# Mutating a minibinder against an MmcQ/YjbR family protein

The target is an MmcQ/YjbR family DNA-binding protein from a Planctomycetales bacterium.

Target sequence: MADFGFVRNFALSLPNARERSCYGTPAFYVGRTLFARFLNDGDSIVVKIDERDRERRMAADPQVFSVTDHYLNYPMMIVRLSAVDDDDLQELLRDACKVAAS

Starting binder: GYTKKEKKVYKKIKKQIKKKFGKRLSPEQVEQASDSVLQGLLEEGVTVAAIEENVEEQIEDILDHAEGVVKMVEQQQ

Co-folded model of the target and the binder:
Amino acid sequence: MADFGFVRNFALSLPNARERSCYGTPAFYVGRTLFARFLNDGDSIVVKIDERDRERRMAADPQVFSVTDHYLNYPMMIVRLSAVDDDDLQELLRDACKVAAS
Amino acid sequence: GYTKKEKKVYKKIKKQIKKKFGKRLSPEQVEQASDSVLQGLLEEGVTVAAIEENVEEQIEDILDHAEGVVKMVEQQQ
């Protein structure tokens, strides 16, 4: 089971990743582009992801991956840490960092 | 509608969006983008106080969200 410590350590291991505050919570950036941040529910993060990959993930695992209505046209996805597989989480963070760098 | 504190924060967000995108968007479209940014933050559980205290430091994040809305509006034309 992934936790915020795992997310933080892994995100900061990624190329050019830096931690900054985003509305008072820890968040991870490449330059000025956010690629992941914690939500205040104690169990979720938001990750940068393109629309096609988001649709695929949400279709496959809708209890793990979601999006709010106001984010449909913003390239982010909510990930429930208590439910996500550790390898999937690492792949998502790695891909988010790569998207933010492009 | 918005509470008194939410309206204050809405105006701050709208000011930043208008400054960046005001030449590209109608006043109605500026309000749509401002609503989307504020509602998105509230829906994620960001408090009004946190938004108010951090608007200036988070301008780039606000504008990144707003850019997504602007691109959607421009594609509809």

All structures and changes in binding described here are predictions rather than measurements.

## Trial 1: G68H

The starting binder has no reliable placement on the target, so Gly68, in its third helix, has no contacts to assign. What does G68H do?

Result: Predicted affinity is higher, and this design becomes the parent. His68 rests against the target's Tyr74 and Pro75, probably offering that loop a packing surface that glycine lacks.

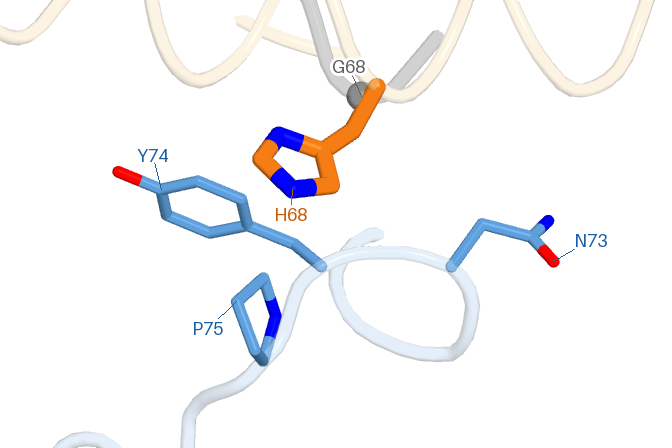
G68H beside target Asn73, Tyr74 and Pro75, with the old residue in gray, the new one in orange and the target's in blue. In every panel, a dashed line is a polar contact in that particular model; some don't hold up in repeat predictions, and the text doesn't count them.

## Trial 2: L41N

Leu41, in the binder's second helix, lies against target Tyr23. How does L41N fare?

Result: Predicted affinity is much lower, and the parent stays. The variant has no dependable pose, which suggests that a small polar amide cannot replace leucine's hydrophobic contact with the ring.

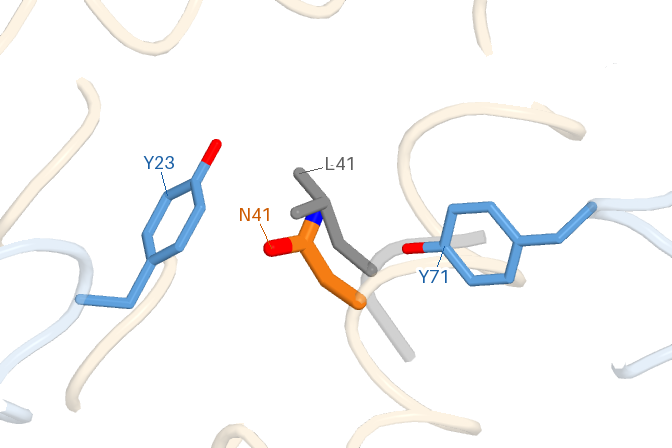
L41N with target Tyr23 and Tyr71.

## Trial 3: G40F, L41Y and D64Q

Binder Gly40 grazes target His70 and Tyr71, binder Leu41 meets target Tyr23, and binder Asp64, in helix 3, packs and hydrogen-bonds with target Tyr74. What if all three change?

Result: The modelled interface deteriorates sharply, and the parent is kept. No clear binding position emerges. Two new rings may crowd helix 2, or the hydrogen bond may be missed, but the effects cannot be separated.

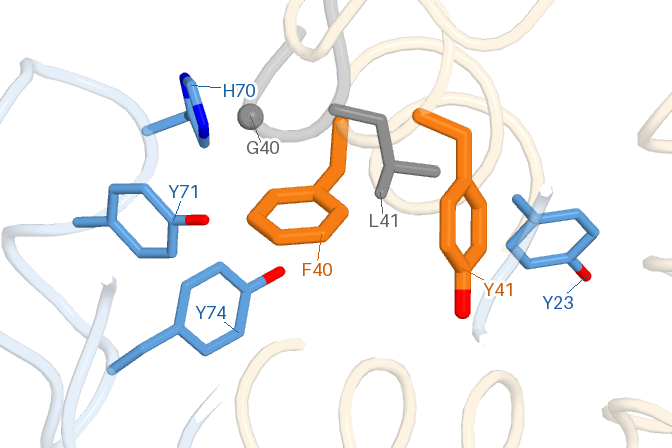
G40F and L41Y among target Tyr23, His70, Tyr71 and Tyr74.

## Trial 4: E43A, A50R and Q58R

The binder's Glu43, in helix 2, packs and hydrogen-bonds with target Thr68 and His70. In helix 3, its Ala50 brushes target Tyr23, and its Gln58 lies against target Cys22 and Tyr23. What follows from an alanine and two arginines?

Result: Predicted affinity is far lower, so none is retained. The binder's placement becomes uncertain. Alanine cannot make glutamate's side-chain hydrogen bonds, a plausible cause, though either arginine could contribute.

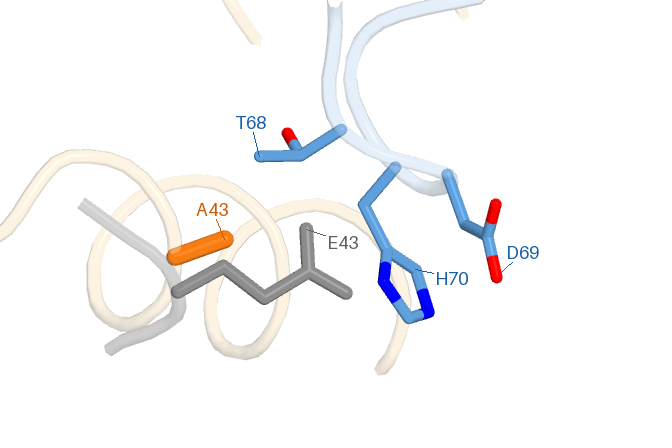
E43A laid onto the parent's pose, near target Thr68, Asp69 and His70.

## Trial 5: G40D

Binder Gly40 makes only glancing contact with target His70 and Tyr71. What happens with aspartate there?

Result: The modelled interface deteriorates greatly, and glycine stays. With no convincing pose to inspect, one possibility is that the carboxylate is poorly hydrated so close to the target's rings.

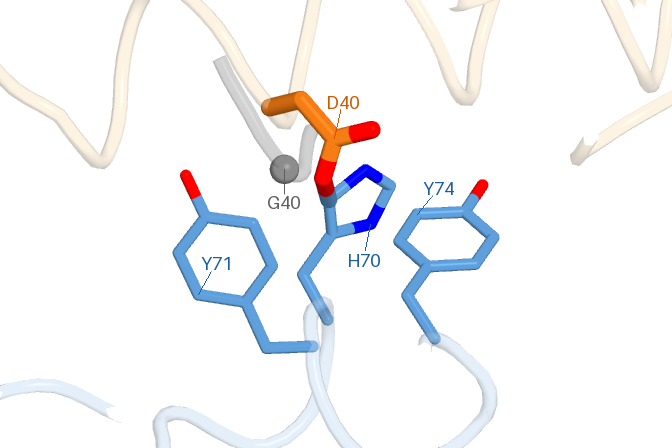
G40D facing target His70, Tyr71 and Tyr74.

## Trial 6: G40I

What if the same glycine, just within reach of target His70 and Tyr71, becomes isoleucine?

Result: Predicted affinity is essentially unchanged, and the parent stands. Ile40 packs against target His70 and Tyr74, so a side chain can fit here. Binder Asp61 gains a salt bridge to target Arg20 and contact with target Cys22. However, binder Ile51 and Gln58 lose their packing around target Tyr23, and binder Glu43 nears the like-charged target Asp69. The gains and losses may cancel.

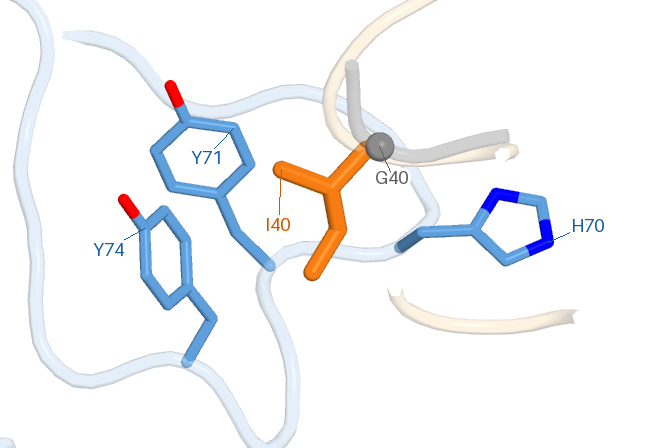
G40I with target His70, Tyr71 and Tyr74.

## Trial 7: E44S

Binder Glu44, in helix 2, forms a salt bridge with target Arg37, touches target Leu39 and Tyr71, and hydrogen-bonds to that tyrosine. How does serine compare?

Result: The modelled interface improves, and E44S joins the parent. Ser44 makes just a hydrogen bond to target Arg37. Holding a charge against a partly hydrophobic surface may have cost more than the salt bridge returned.

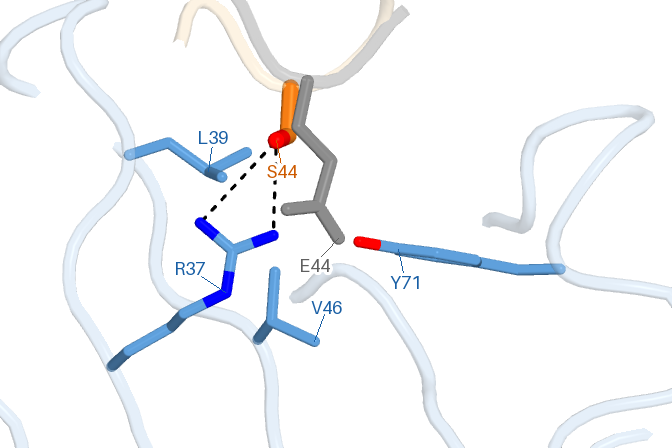
E44S amid target Arg37, Leu39, Val46 and Tyr71.

## Trial 8: S36I, Q39M and A50K

In the binder's second helix, Ser36 skims target His70 and Gln39 packs against it, while binder Ala50 lightly touches target Tyr23. What comes of mutating them together?

Result: Predicted affinity is much lower, leaving the parent in place. The variant cannot be positioned with confidence, and this trial alone does not show which mutation is responsible.

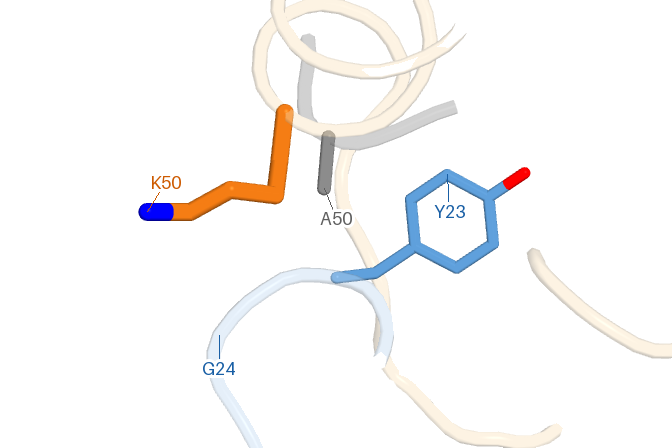
A50K beside target Tyr23 and Gly24.

## Trial 9: V46W

Val46, in the loop between the binder's second and third helices, leans on target Tyr23. What does tryptophan do here?

Result: The modelled interface deteriorates severely, and valine is kept. No trustworthy pose remains, perhaps because the indole is too bulky for a space shared with other binder side chains.

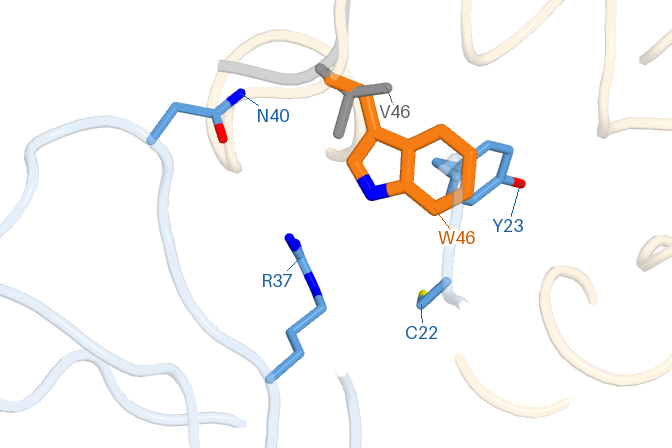
V46W laid onto the parent's pose, with target Cys22, Tyr23, Arg37 and Asn40.

## Trial 10: E43K

Binder Glu43 hydrogen-bonds to target Thr68 and His70, including the histidine's backbone. What does reversing its charge do?

Result: The mutation is dropped, as predicted affinity is far lower. The complex has no well-defined arrangement. Lysine's charged amine cannot accept hydrogen bonds, which probably outweighs any attraction to target Asp69.

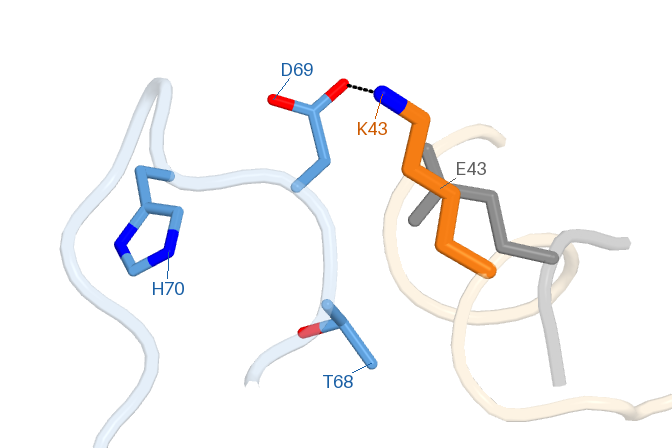
E43K next to target Thr68, Asp69 and His70.

## Trial 11: E43Q

Glutamine is neutral and nearly the shape of binder Glu43. How does it fare in place of that hydrogen-bonding partner of target Thr68 and His70?

Result: Predicted affinity is again much lower, and Glu43 stays. The pose is unreliable even with this conservative mutation, suggesting that the target loop needs the carboxylate itself.

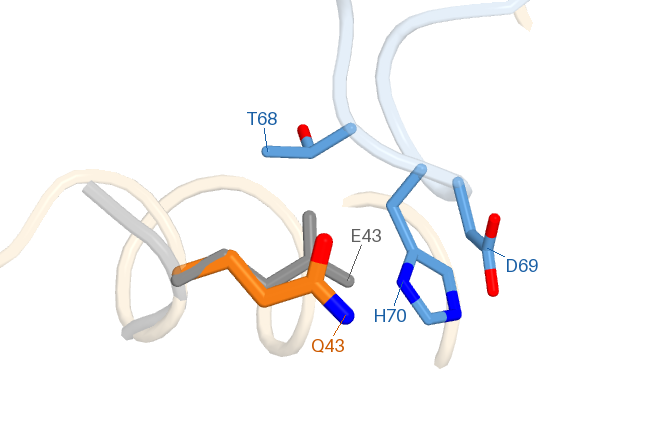
E43Q laid onto the parent's pose, by target Thr68, Asp69 and His70.

## Trial 12: K12L, S44L and M72W

The binder's Lys12, in helix 1, has no consistent target contact. Its Ser44 hydrogen-bonds to target Arg37, and its Met72, in helix 3, touches target Asn73. What do two leucines and a tryptophan bring?

Result: The modelled interface improves greatly, and all three enter the parent. Leu44 nestles among target Leu39, Tyr71, Met76 and Ile78. Binder Trp72 keeps the contact with target Asn73, binder Leu12 has no regular partner, and binder Gly45 loses a backbone hydrogen bond to target Asn40. Filling the hydrophobic patch is a likely contributor, though no mutation is isolated here.

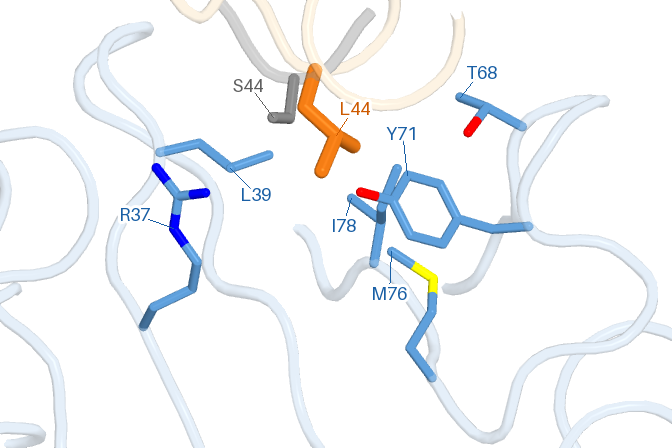
S44L among target Arg37, Leu39, Thr68, Tyr71, Met76 and Ile78.

## Trial 13: Q39N, D64S and H65N

Binder Gln39 rests on target His70, and binder Asp64 hydrogen-bonds to target Tyr74. Next along helix 3, His65 packs against target Tyr71 and Tyr74 and hydrogen-bonds to the backbone of target His70. What if all three shrink?

Result: Predicted affinity is far lower, and the parent is retained. The variant finds no definite placement. Shorter side chains may fail to reach the target loop, but their individual shares are unknown.

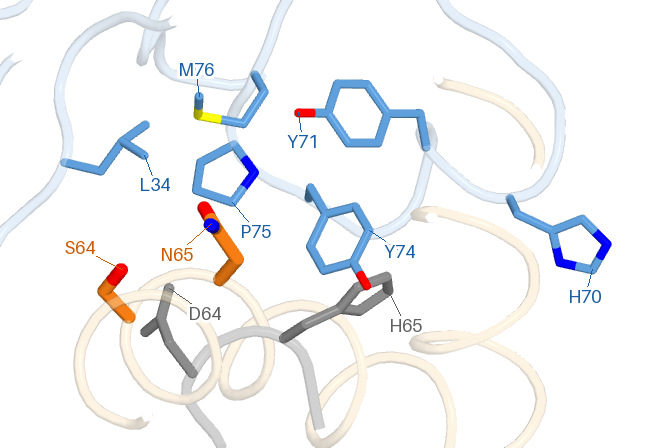
H65N and D64S with target Leu34, His70, Tyr71, Tyr74, Pro75 and Met76.

## Trial 14: Q39M

Binder Gln39 lies against target His70. What is the effect of Q39M alone?

Result: The modelled interface deteriorates sharply, so glutamine remains. No credible pose is found, and this mutation could therefore account for trial 8. Methionine has a similar length, hinting that the polar amide matters, although the packing contact does not explain why.

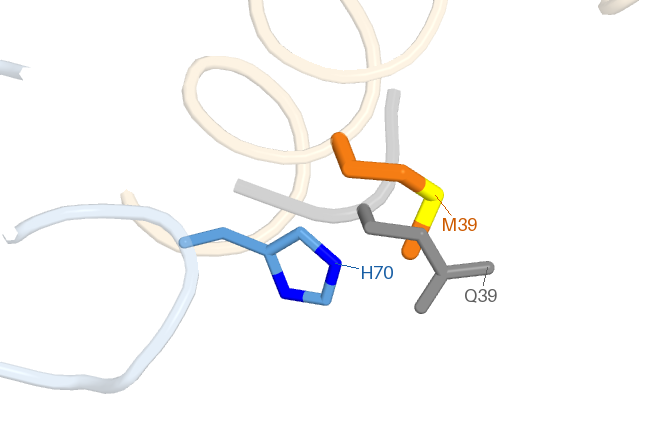
Q39M beside target His70.

## Trial 15: Q58N

Binder Gln58 sits against target Cys22 and Tyr23. What happens when it is shortened by one carbon?

Result: Predicted affinity is much lower, and the parent stays. Yet Asn58 keeps both contacts and adds a hydrogen bond to the backbone of target Tyr23. Binder Asp61 gains a salt bridge to target Arg20, and binder Ile62 reaches target Tyr23, while binder Leu44 loses target Met76. These contacts do not readily explain so large a drop.

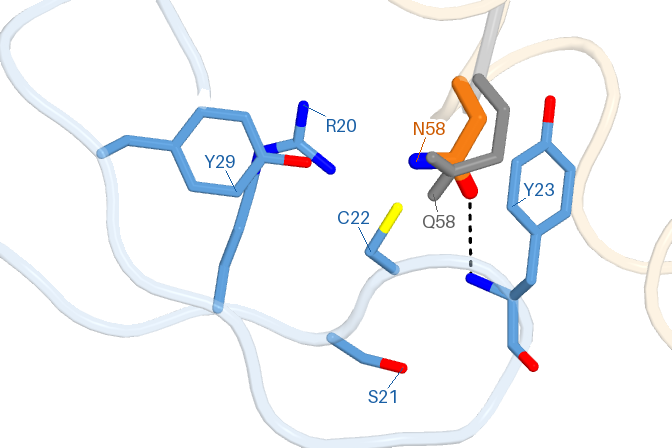
Q58N with target Arg20, Ser21, Cys22, Tyr23 and Tyr29.

## Trial 16: L44N

Binder Leu44 contacts target Leu39, Tyr71, Met76 and Ile78. How does asparagine, polar and similar in size, compare?

Result: Predicted affinity is lower, and leucine is kept. Asn44 hydrogen-bonds to target Thr68 and still touches target Tyr71, but loses the rest of the patch. Binder Glu43 also comes against target Asp69. This supports a contribution from leucine's hydrophobic packing.

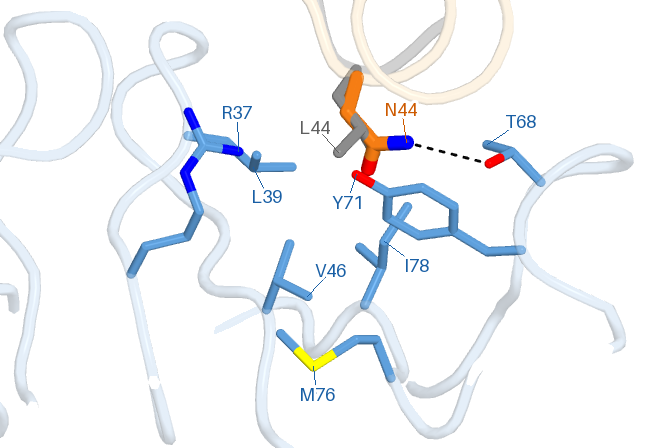
L44N amid target Arg37, Leu39, Val46, Thr68, Tyr71, Met76 and Ile78.

## What does this target want from a binder?

The best design comes from trial 12. It differs from the start by K12L, E44L, G68H and M72W, and has much higher predicted affinity and a confidently modelled interface.

Final binder: GYTKKEKKVYKLIKKQIKKKFGKRLSPEQVEQASDSVLQGLLELGVTVAAIEENVEEQIEDILDHAEHVVKWVEQQQ

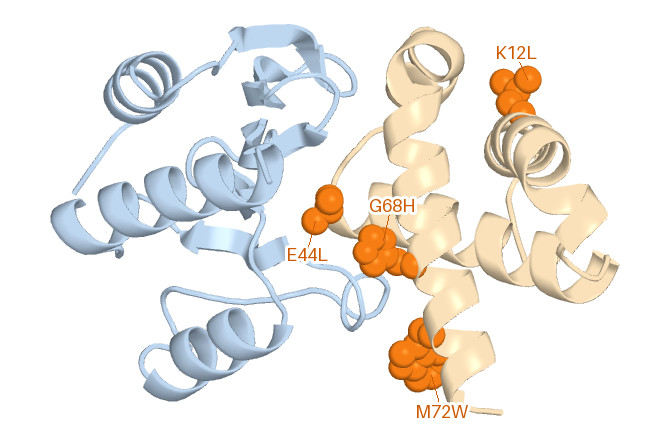
The final complex, with the target in pale blue, the binder in pale orange and the side chains that differ from the start as orange spheres.

The predictions favor a binder whose second and third helices cover target Tyr23 and the target loop from Thr68 to Pro75. On helix 2, they favor leucine at 44 for the target's Leu39, Tyr71, Met76 and Ile78, a carboxylate at 43 for target Thr68 and His70, and glutamine at 39 against that histidine. Aliphatic side chains at binder positions 41 and 46 suit target Tyr23, along with glutamine at 58.

On helix 3, histidine is favored over glycine at 68, against target Tyr74 and Pro75. Binder Asp64, His65 and Trp72 engage the same loop, though none is tested alone. Binder Glu60 forms a salt bridge with target Arg32, and binder Asp61 hydrogen-bonds to target Tyr29, both untested.

In the binder, the predictions disfavor aspartate at 40, asparagine at 41, 44 or 58, methionine at 39, tryptophan at 46 and loss of the carboxylate at 43. An added hydrogen bond or salt bridge does not by itself ensure higher predicted affinity.